The target is GrlR, a negative regulator of type III secretion, from Alphaproteobacteria. Its binding site is a face of beta strands with exposed aromatic and aliphatic side chains, bordered by charged residues and polar loops.

Target sequence: MLPDGRYSAWFRIPDKEGMGIITLADGRLSGGDTVIAYSGSYIQNGDAFTATIATRRHADGQPTIFGIDEVEIDLVGTSKTTTASCRGVVKQRPDVPFEVVLVRMEG

The starting design is a helical minibinder of 90 residues: MNLSQVEYLIRAAELLIEFSEAAKKSLMKDNPDDAKEIKRKFNKILKKLYKLRKVLKKIKKTREFGDFDIYYNQIKKLLDAAYKLVKKYA

A model of the two together, with the target as the first chain:
């Protein structure tokens, strides 16, 4: 199970990669980058990790890797003590494979 | 390229350094049997990132701007390499 804290999010679709910062606390997920904010929730049961995330633009800047600013993402994956490896479905782009790895920062 | 673009590249390199350093530490902890290999592979990536950051900071200071795509593609290659390690050992 992942402890509360800050995580780097390493995510990919075909031919595009990205990174962001996520905070996990008490079943709530928040974070973002300089132009996009993330919010949502997660559930952990043993090694199982699931999450639902919504994104929104909060500043002008580069397009998202999905080509749209507001997406809803469902994640399913497995966790260790400091990492989670997930696959996701982006509801607005369900045909695009989405992967994310969370890695704990600062201990 | 211009000043804003070199500042963007510096921020990107610094973020990738921070995430790669944290990932190295975390993945070594979670994969003790592979810790030496993880450390070696991340240190190889980090060494290139430290050099790249140094070059970009020099470019910013001297204002002798080069081709944005050369440095952008180096960062993208290093991000891809780091992602593959993270994916493998997560």
């Amino acid at each position: 199970m992942l402890p509360d804290g800050r995580y780097s999010a390493w995510f990919r679709i075909p031919d595009k990669e990205g990174m962001g910062i996520i905070t996990l606390a008490d079943g709530r997920l928040s974070g973002g980058d300089t132009v996009i904010a993330y919010s949502g929730s997660y559930i952990q049961n043993g090694d199982a990790f699931t999450a639902t995330i919504a994104t929104r633009r909060h500043a002008d800047g580069q397009p998202t890797i999905f080509g749209i600013d507001e997406v809803e993402i469902d994640l399913v994956g497995t966790s260790k003590t400091t990492t989670a490896s997930c696959r996701g479905v982006v509801k607005q782009r369900p045909d695009v494979p989405f992967e994310v790895v969370l890695v704990r920062m600062e201990g | 390229m211009n000043l804003s673009q070199v500042e963007y590249l510096i921020r990107a390199a610094e973020l990738l350094i921070e995430f790669s350093e944290a990932a190295k530490k975390s993945l070594m902890k979670d994969n003790p049997d592979d810790a030496k290999e993880i450390k070696r592979k991340f240190n190889k990536i980090l060494k290139k990132l430290y050099k790249l950051r140094k070059v970009l900071k020099k470019i910013k200071k001297t204002r002798e701007f080069g081709d944005f795509d050369i440095y952008y593609n180096q960062i993208k290659k290093l991000l891809d390499a780091a992602y593959k390690l993270v994916k493998k050992y997560a």

Helices 1 and 3 of the binder lie over the target's Trp10 and Met19. Every structure here is computed, and every binding outcome is inferred from those models without measurement. Each design makes one substitution in the template, meaning the best design so far, and is compared with it.

Binder Asp80, on helix 3, forms a salt bridge with target Arg12 but lies near the like-charged target Glu17. What follows from changing Asp80 to Lys?

Result: Predicted affinity is higher, and this design becomes the template. The lysine gives up Arg12 and pairs with Glu17. Relief of the repulsion between two carboxylates probably contributes.

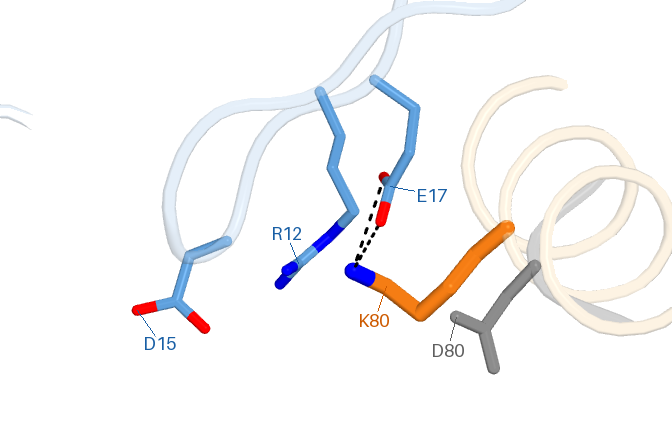
Asp80 to Lys near target Arg12, Asp15 and Glu17, with the old side chain gray, the new one orange and target residues blue. Throughout, dashed lines are the polar contacts of just the one model drawn; some don't hold up in repeat predictions, and the text doesn't count them.

Binder Tyr89, late in helix 3, only grazes the target's own Lys80. How does Tyr89 to Asp fare?

Result: Predicted affinity is about the same, and the template stays. The aspartate also just brushes that lysine, apparently too loosely for their opposite charges to matter.

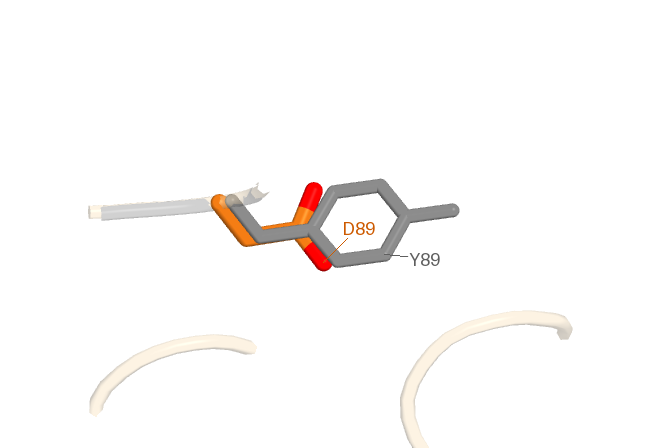
Tyr89 to Asp, with no target residue near enough to draw.

On helix 1, binder Ala12 scarcely reaches target Met19. What does Ala12 to Glu do?

Result: The design has higher predicted affinity, so Glu12 is carried forward. The longer side chain hydrogen bonds to target Thr34, while binder Tyr72 and Leu79 gain contacts with target Gln62 and Met19, respectively. Reaching the polar loop may help seat both helices.

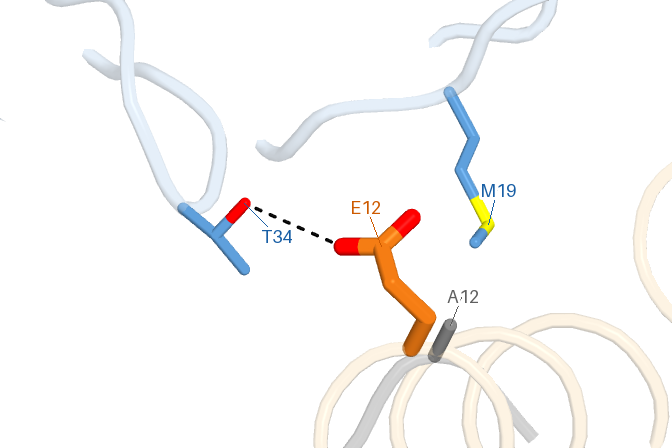
Ala12 to Glu, with target Met19 and Thr34.

Binder Leu79, on helix 3, rests against target Trp10, Glu17, Gly18 and Met19. What is the effect of Leu79 to His?

Result: Predicted affinity is lower, and leucine stays. Histidine touches the same residues, and binder Lys25 gains a salt bridge with target Glu106. However, binder Glu12 loses its hydrogen bond, and binder Phe68 and Tyr72 leave target Gln62. The rigid, polar ring may fit here only by shifting the binder.

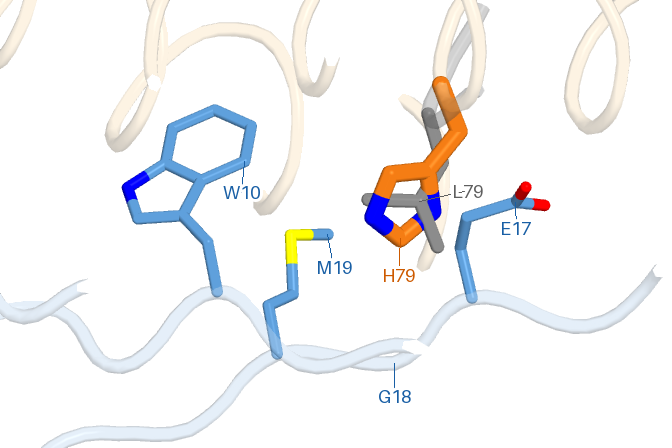
Leu79 to His, with target Trp10, Glu17, Gly18 and Met19.

Earlier in helix 3, binder Tyr72 leans on target Gln62. How does Tyr72 to Leu compare?

Result: Modelled affinity holds level, and the template keeps tyrosine. Leucine also meets Gln62, suggesting that this contact needs no aromatic ring.

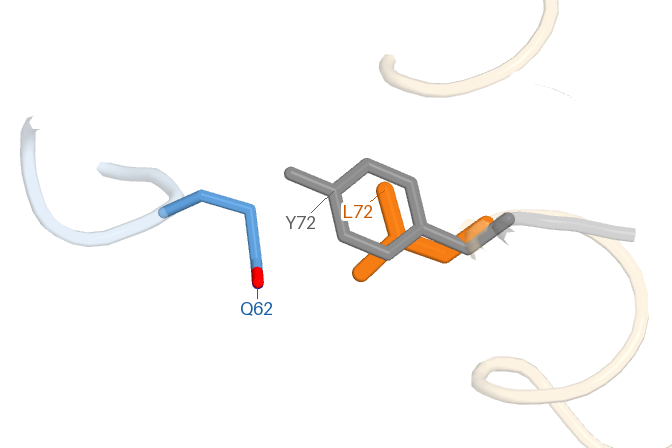
Tyr72 to Leu beside target Gln62.

From helix 1, binder Phe19 covers target Ser8, Trp10, Met19, Gly20, Ile21 and Met105. What happens with Phe19 to Val?

Result: Predicted affinity comes out higher, and Val19 joins the template. Valine loses Gly20 and Met105 but keeps the rest. Binder Arg11 now reaches target Thr34, and binder Leu15 reaches target Ile21 and Asp33. A smaller hydrophobic side chain plausibly lets the helix settle closer to the sheet.

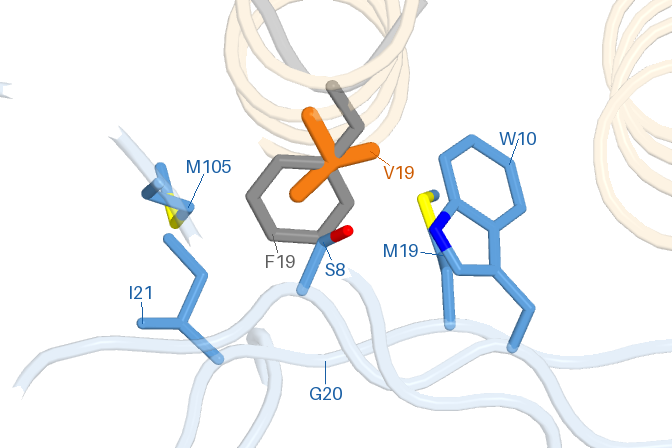
Phe19 to Val, with target Ser8, Trp10, Met19, Gly20, Ile21 and Met105.

The binder's terminal Ala90 touches target Thr83, and its backbone hydrogen bonds to target Lys80. What comes of Ala90 to Tyr?

Result: There is little change in predicted affinity, so alanine remains. Tyrosine keeps both contacts, lies against target Ser85 and Val101, and hydrogen bonds to Ser85. The contacts do not explain the lack of gain.

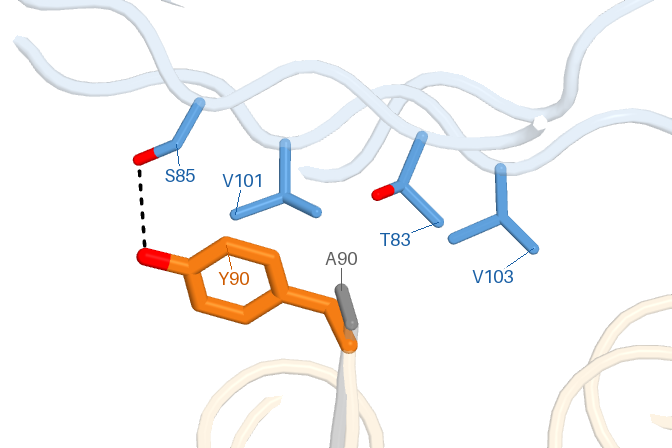
Ala90 to Tyr, with target Thr83, Ser85, Val101 and Val103.

Binder Arg11, on helix 1, lies against target Thr34. How does Arg11 to Lys fare?

Result: Predicted affinity is similar, and the template stands. Lysine, also long and positive, preserves the contact.

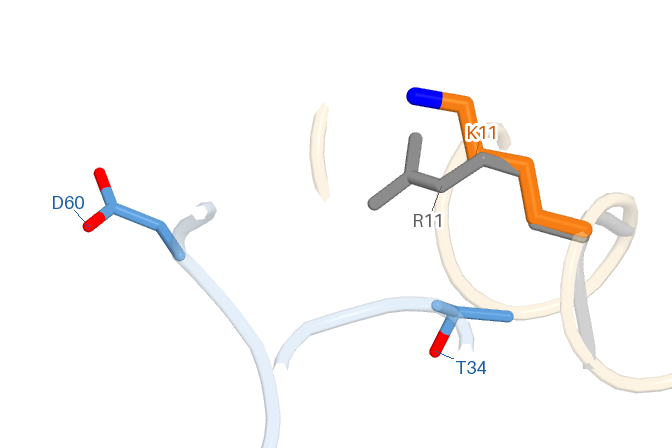
Arg11 to Lys, with target Thr34 and Asp60.

Binder Leu79 still meets target Trp10, Glu17, Gly18 and Met19. What does Leu79 to Thr do?

Result: The design roughly matches the template in predicted affinity and is not adopted. Threonine retains only Glu17 and Gly18, while binder Glu12 adds packing against target Thr34. Since a small polar residue is tolerated, histidine's difficulty may lie more in shape than in polarity.

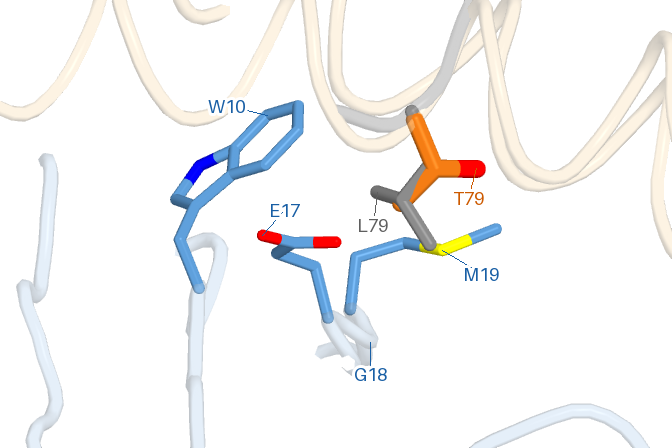
Leu79 to Thr, with target Trp10, Glu17, Gly18 and Met19.

Binder Met28, on helix 1, has no lasting contact with the target. What follows from Met28 to Arg?

Result: Computed affinity hardly moves, and methionine stays. Arginine finds no partner either, probably because the position lies outside the interface.

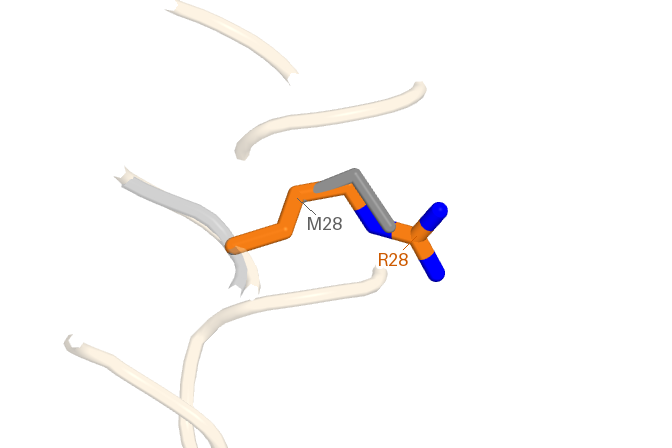
Met28 to Arg, with no target residue near enough to draw.

Binder Phe68, on helix 3, touches target Gln62. How does Phe68 to Leu compare?

Result: Predicted affinity is essentially unchanged, as is the template. Leucine makes no steady contact, so the ring's touch on Gln62 seems to contribute little.

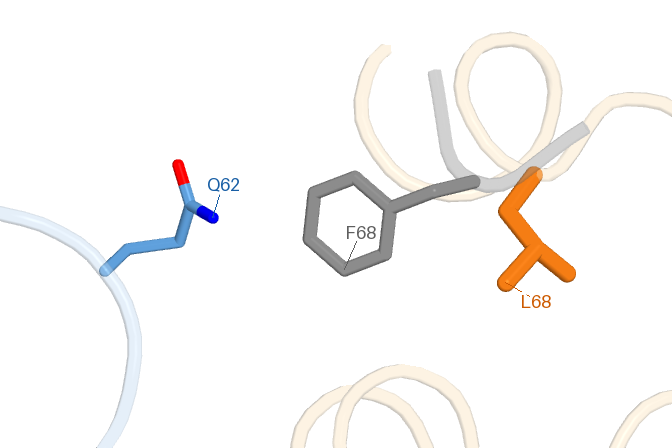
Phe68 to Leu, shown with target Gln62.

With binder Arg11 still resting on target Thr34, what happens with Arg11 to Asn?

Result: The prediction gives comparable affinity, and arginine is retained. The shorter, neutral asparagine also reaches Thr34, suggesting that neither length nor charge is essential.

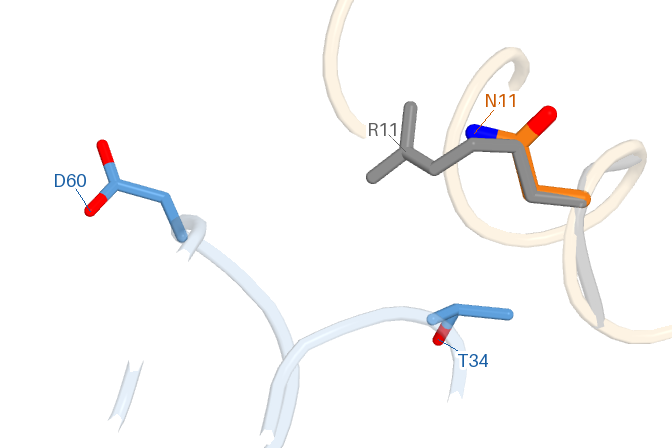
Arg11 to Asn, with target Thr34 and Asp60.

At the end of helix 1, binder Asp30 touches and hydrogen bonds to target Thr82. What is the effect of Asp30 to Asn?

Result: Predicted affinity stays level, and aspartate remains. Asparagine keeps both interactions, consistent with a hydroxyl pairing with either an amide or a carboxylate.

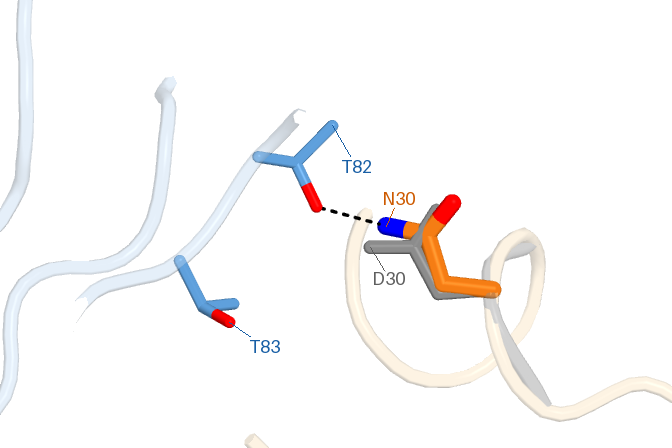
Asp30 to Asn, with target Thr82 and Thr83.

Binder Glu18, on helix 1, forms a salt bridge with target Arg6 and lies against target Ile21 and Met105. What comes of Glu18 to Val?

Result: No clear difference in predicted affinity appears, and the template stands. Valine loses the bridge and only skims the two hydrophobic residues. An exposed ion pair may barely repay the cost of shedding water.

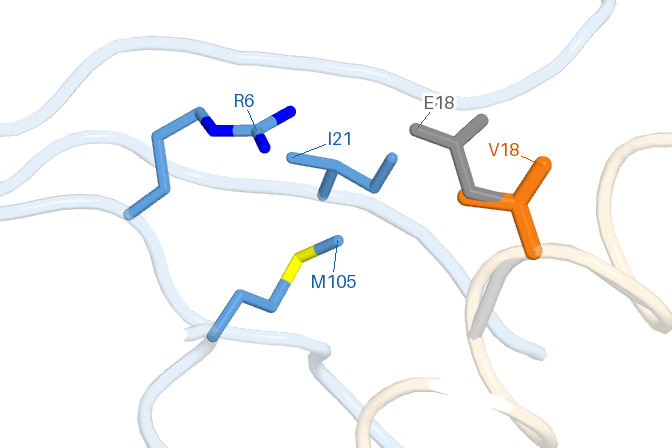
Glu18 to Val, with target Arg6, Ile21 and Met105.

Early in helix 1, binder Tyr8 contacts target loop residues Val35, Gly61 and Gln62. How does Tyr8 to Gln fare?

Result: Modelled affinity is much the same, so tyrosine stays. Glutamine keeps only Gly61, which suggests that the other contacts carry little weight.

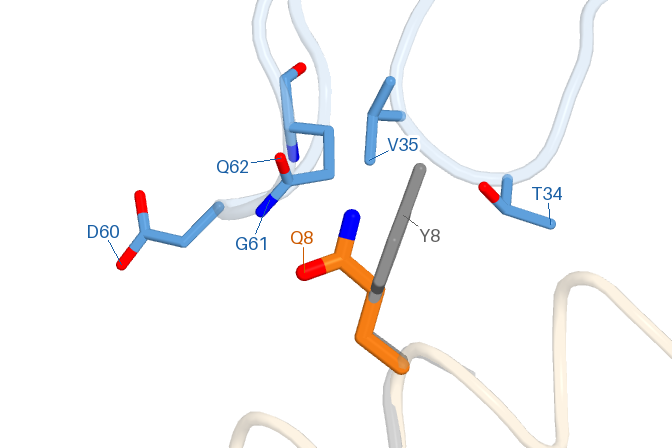
Tyr8 to Gln, with target Thr34, Val35, Asp60, Gly61 and Gln62.

Binder Lys29, on helix 1, just brushes target Glu106. What does Lys29 to Asn do?

Result: Predicted affinity remains close to the template's, and lysine is kept. Asparagine loses a contact that was probably too faint to matter.

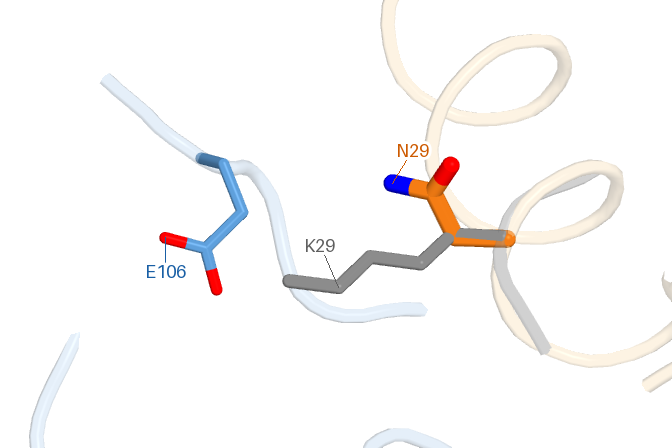
Lys29 to Asn, shown with target Glu106.

Binder Lys80 lies along target Glu17 and forms a salt bridge with it. What follows from Lys80 to Tyr?

Result: The two designs are about equal in predicted affinity, and lysine stays. Tyrosine rests on Glu17 without an ion pair. The earlier gain here therefore seems to owe more to removing aspartate than to the new bridge.

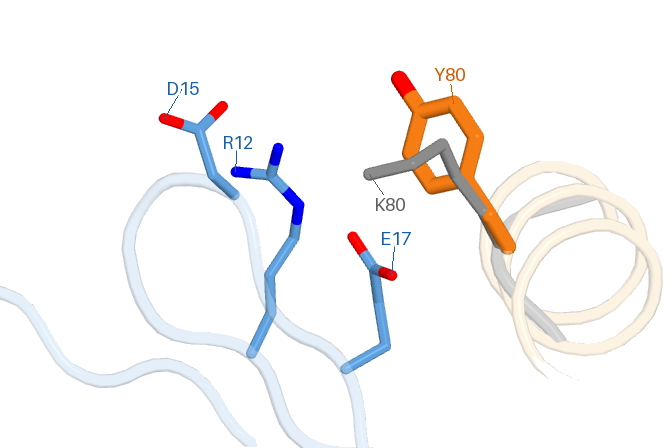
Lys80 to Tyr, with target Arg12, Asp15 and Glu17.

Binder Ala22, on helix 1, sits against target Met105. How does Ala22 to Val compare?

Result: Predicted affinity changes little, and alanine remains. Valine keeps Met105, but binder Glu18 and Val19 lose target Ile21 and Met19, respectively, and binder Ser26 loses its hydrogen bond to the backbone of target Arg104. Any benefit from the larger side chain may be offset by nudging the helix away.

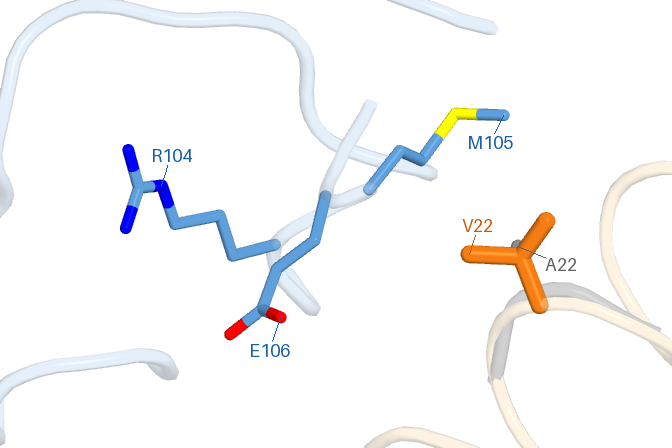
Ala22 to Val, with target Arg104, Met105 and Glu106.

The best design overall combines Asp80 to Lys, Ala12 to Glu and Phe19 to Val. Its predicted affinity is far higher than the starting design's, and its interface is modelled with confidence.

Final sequence: MNLSQVEYLIREAELLIEVSEAAKKSLMKDNPDDAKEIKRKFNKILKKLYKLRKVLKKIKKTREFGDFDIYYNQIKKLLKAAYKLVKKYA

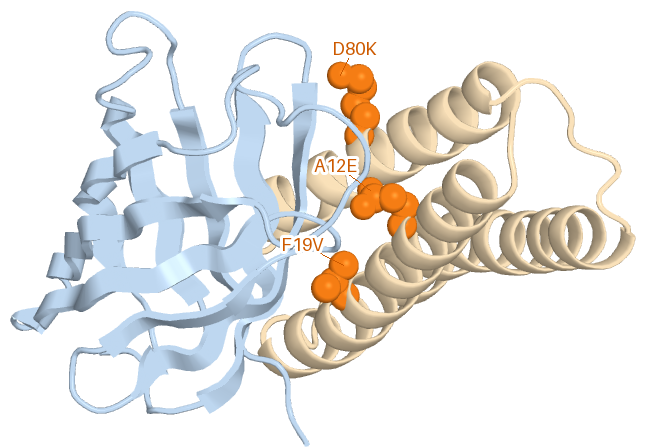
The final complex, with the target pale blue, the binder pale orange and side chains that differ from the start as orange spheres.

The predictions favor a binder that covers target Trp10, Met19 and Ile21 with hydrophobic side chains: Leu15, Leu16, Val19 and Ala23 from helix 1, and Leu79, Ala82, Tyr83 and Val86 from helix 3. Around this patch, binder Ser26 bonds to the backbone of target Arg104, binder Asp30 to target Thr82, and binder Tyr83 and Lys87 to target Glu99. Most of these positions are never varied, so their importance is inferred from contacts alone.

The clearest predicted preferences in the binder are a compact hydrophobic residue at 19, a side chain at 12 that can hydrogen bond to target Thr34, and a positive or neutral residue at 80, such as lysine or tyrosine. Adding or removing peripheral contacts otherwise makes little difference. The choices to avoid are bulky phenylalanine at 19, histidine at 79, where leucine or threonine serves, and aspartate at 80, beside target Glu17.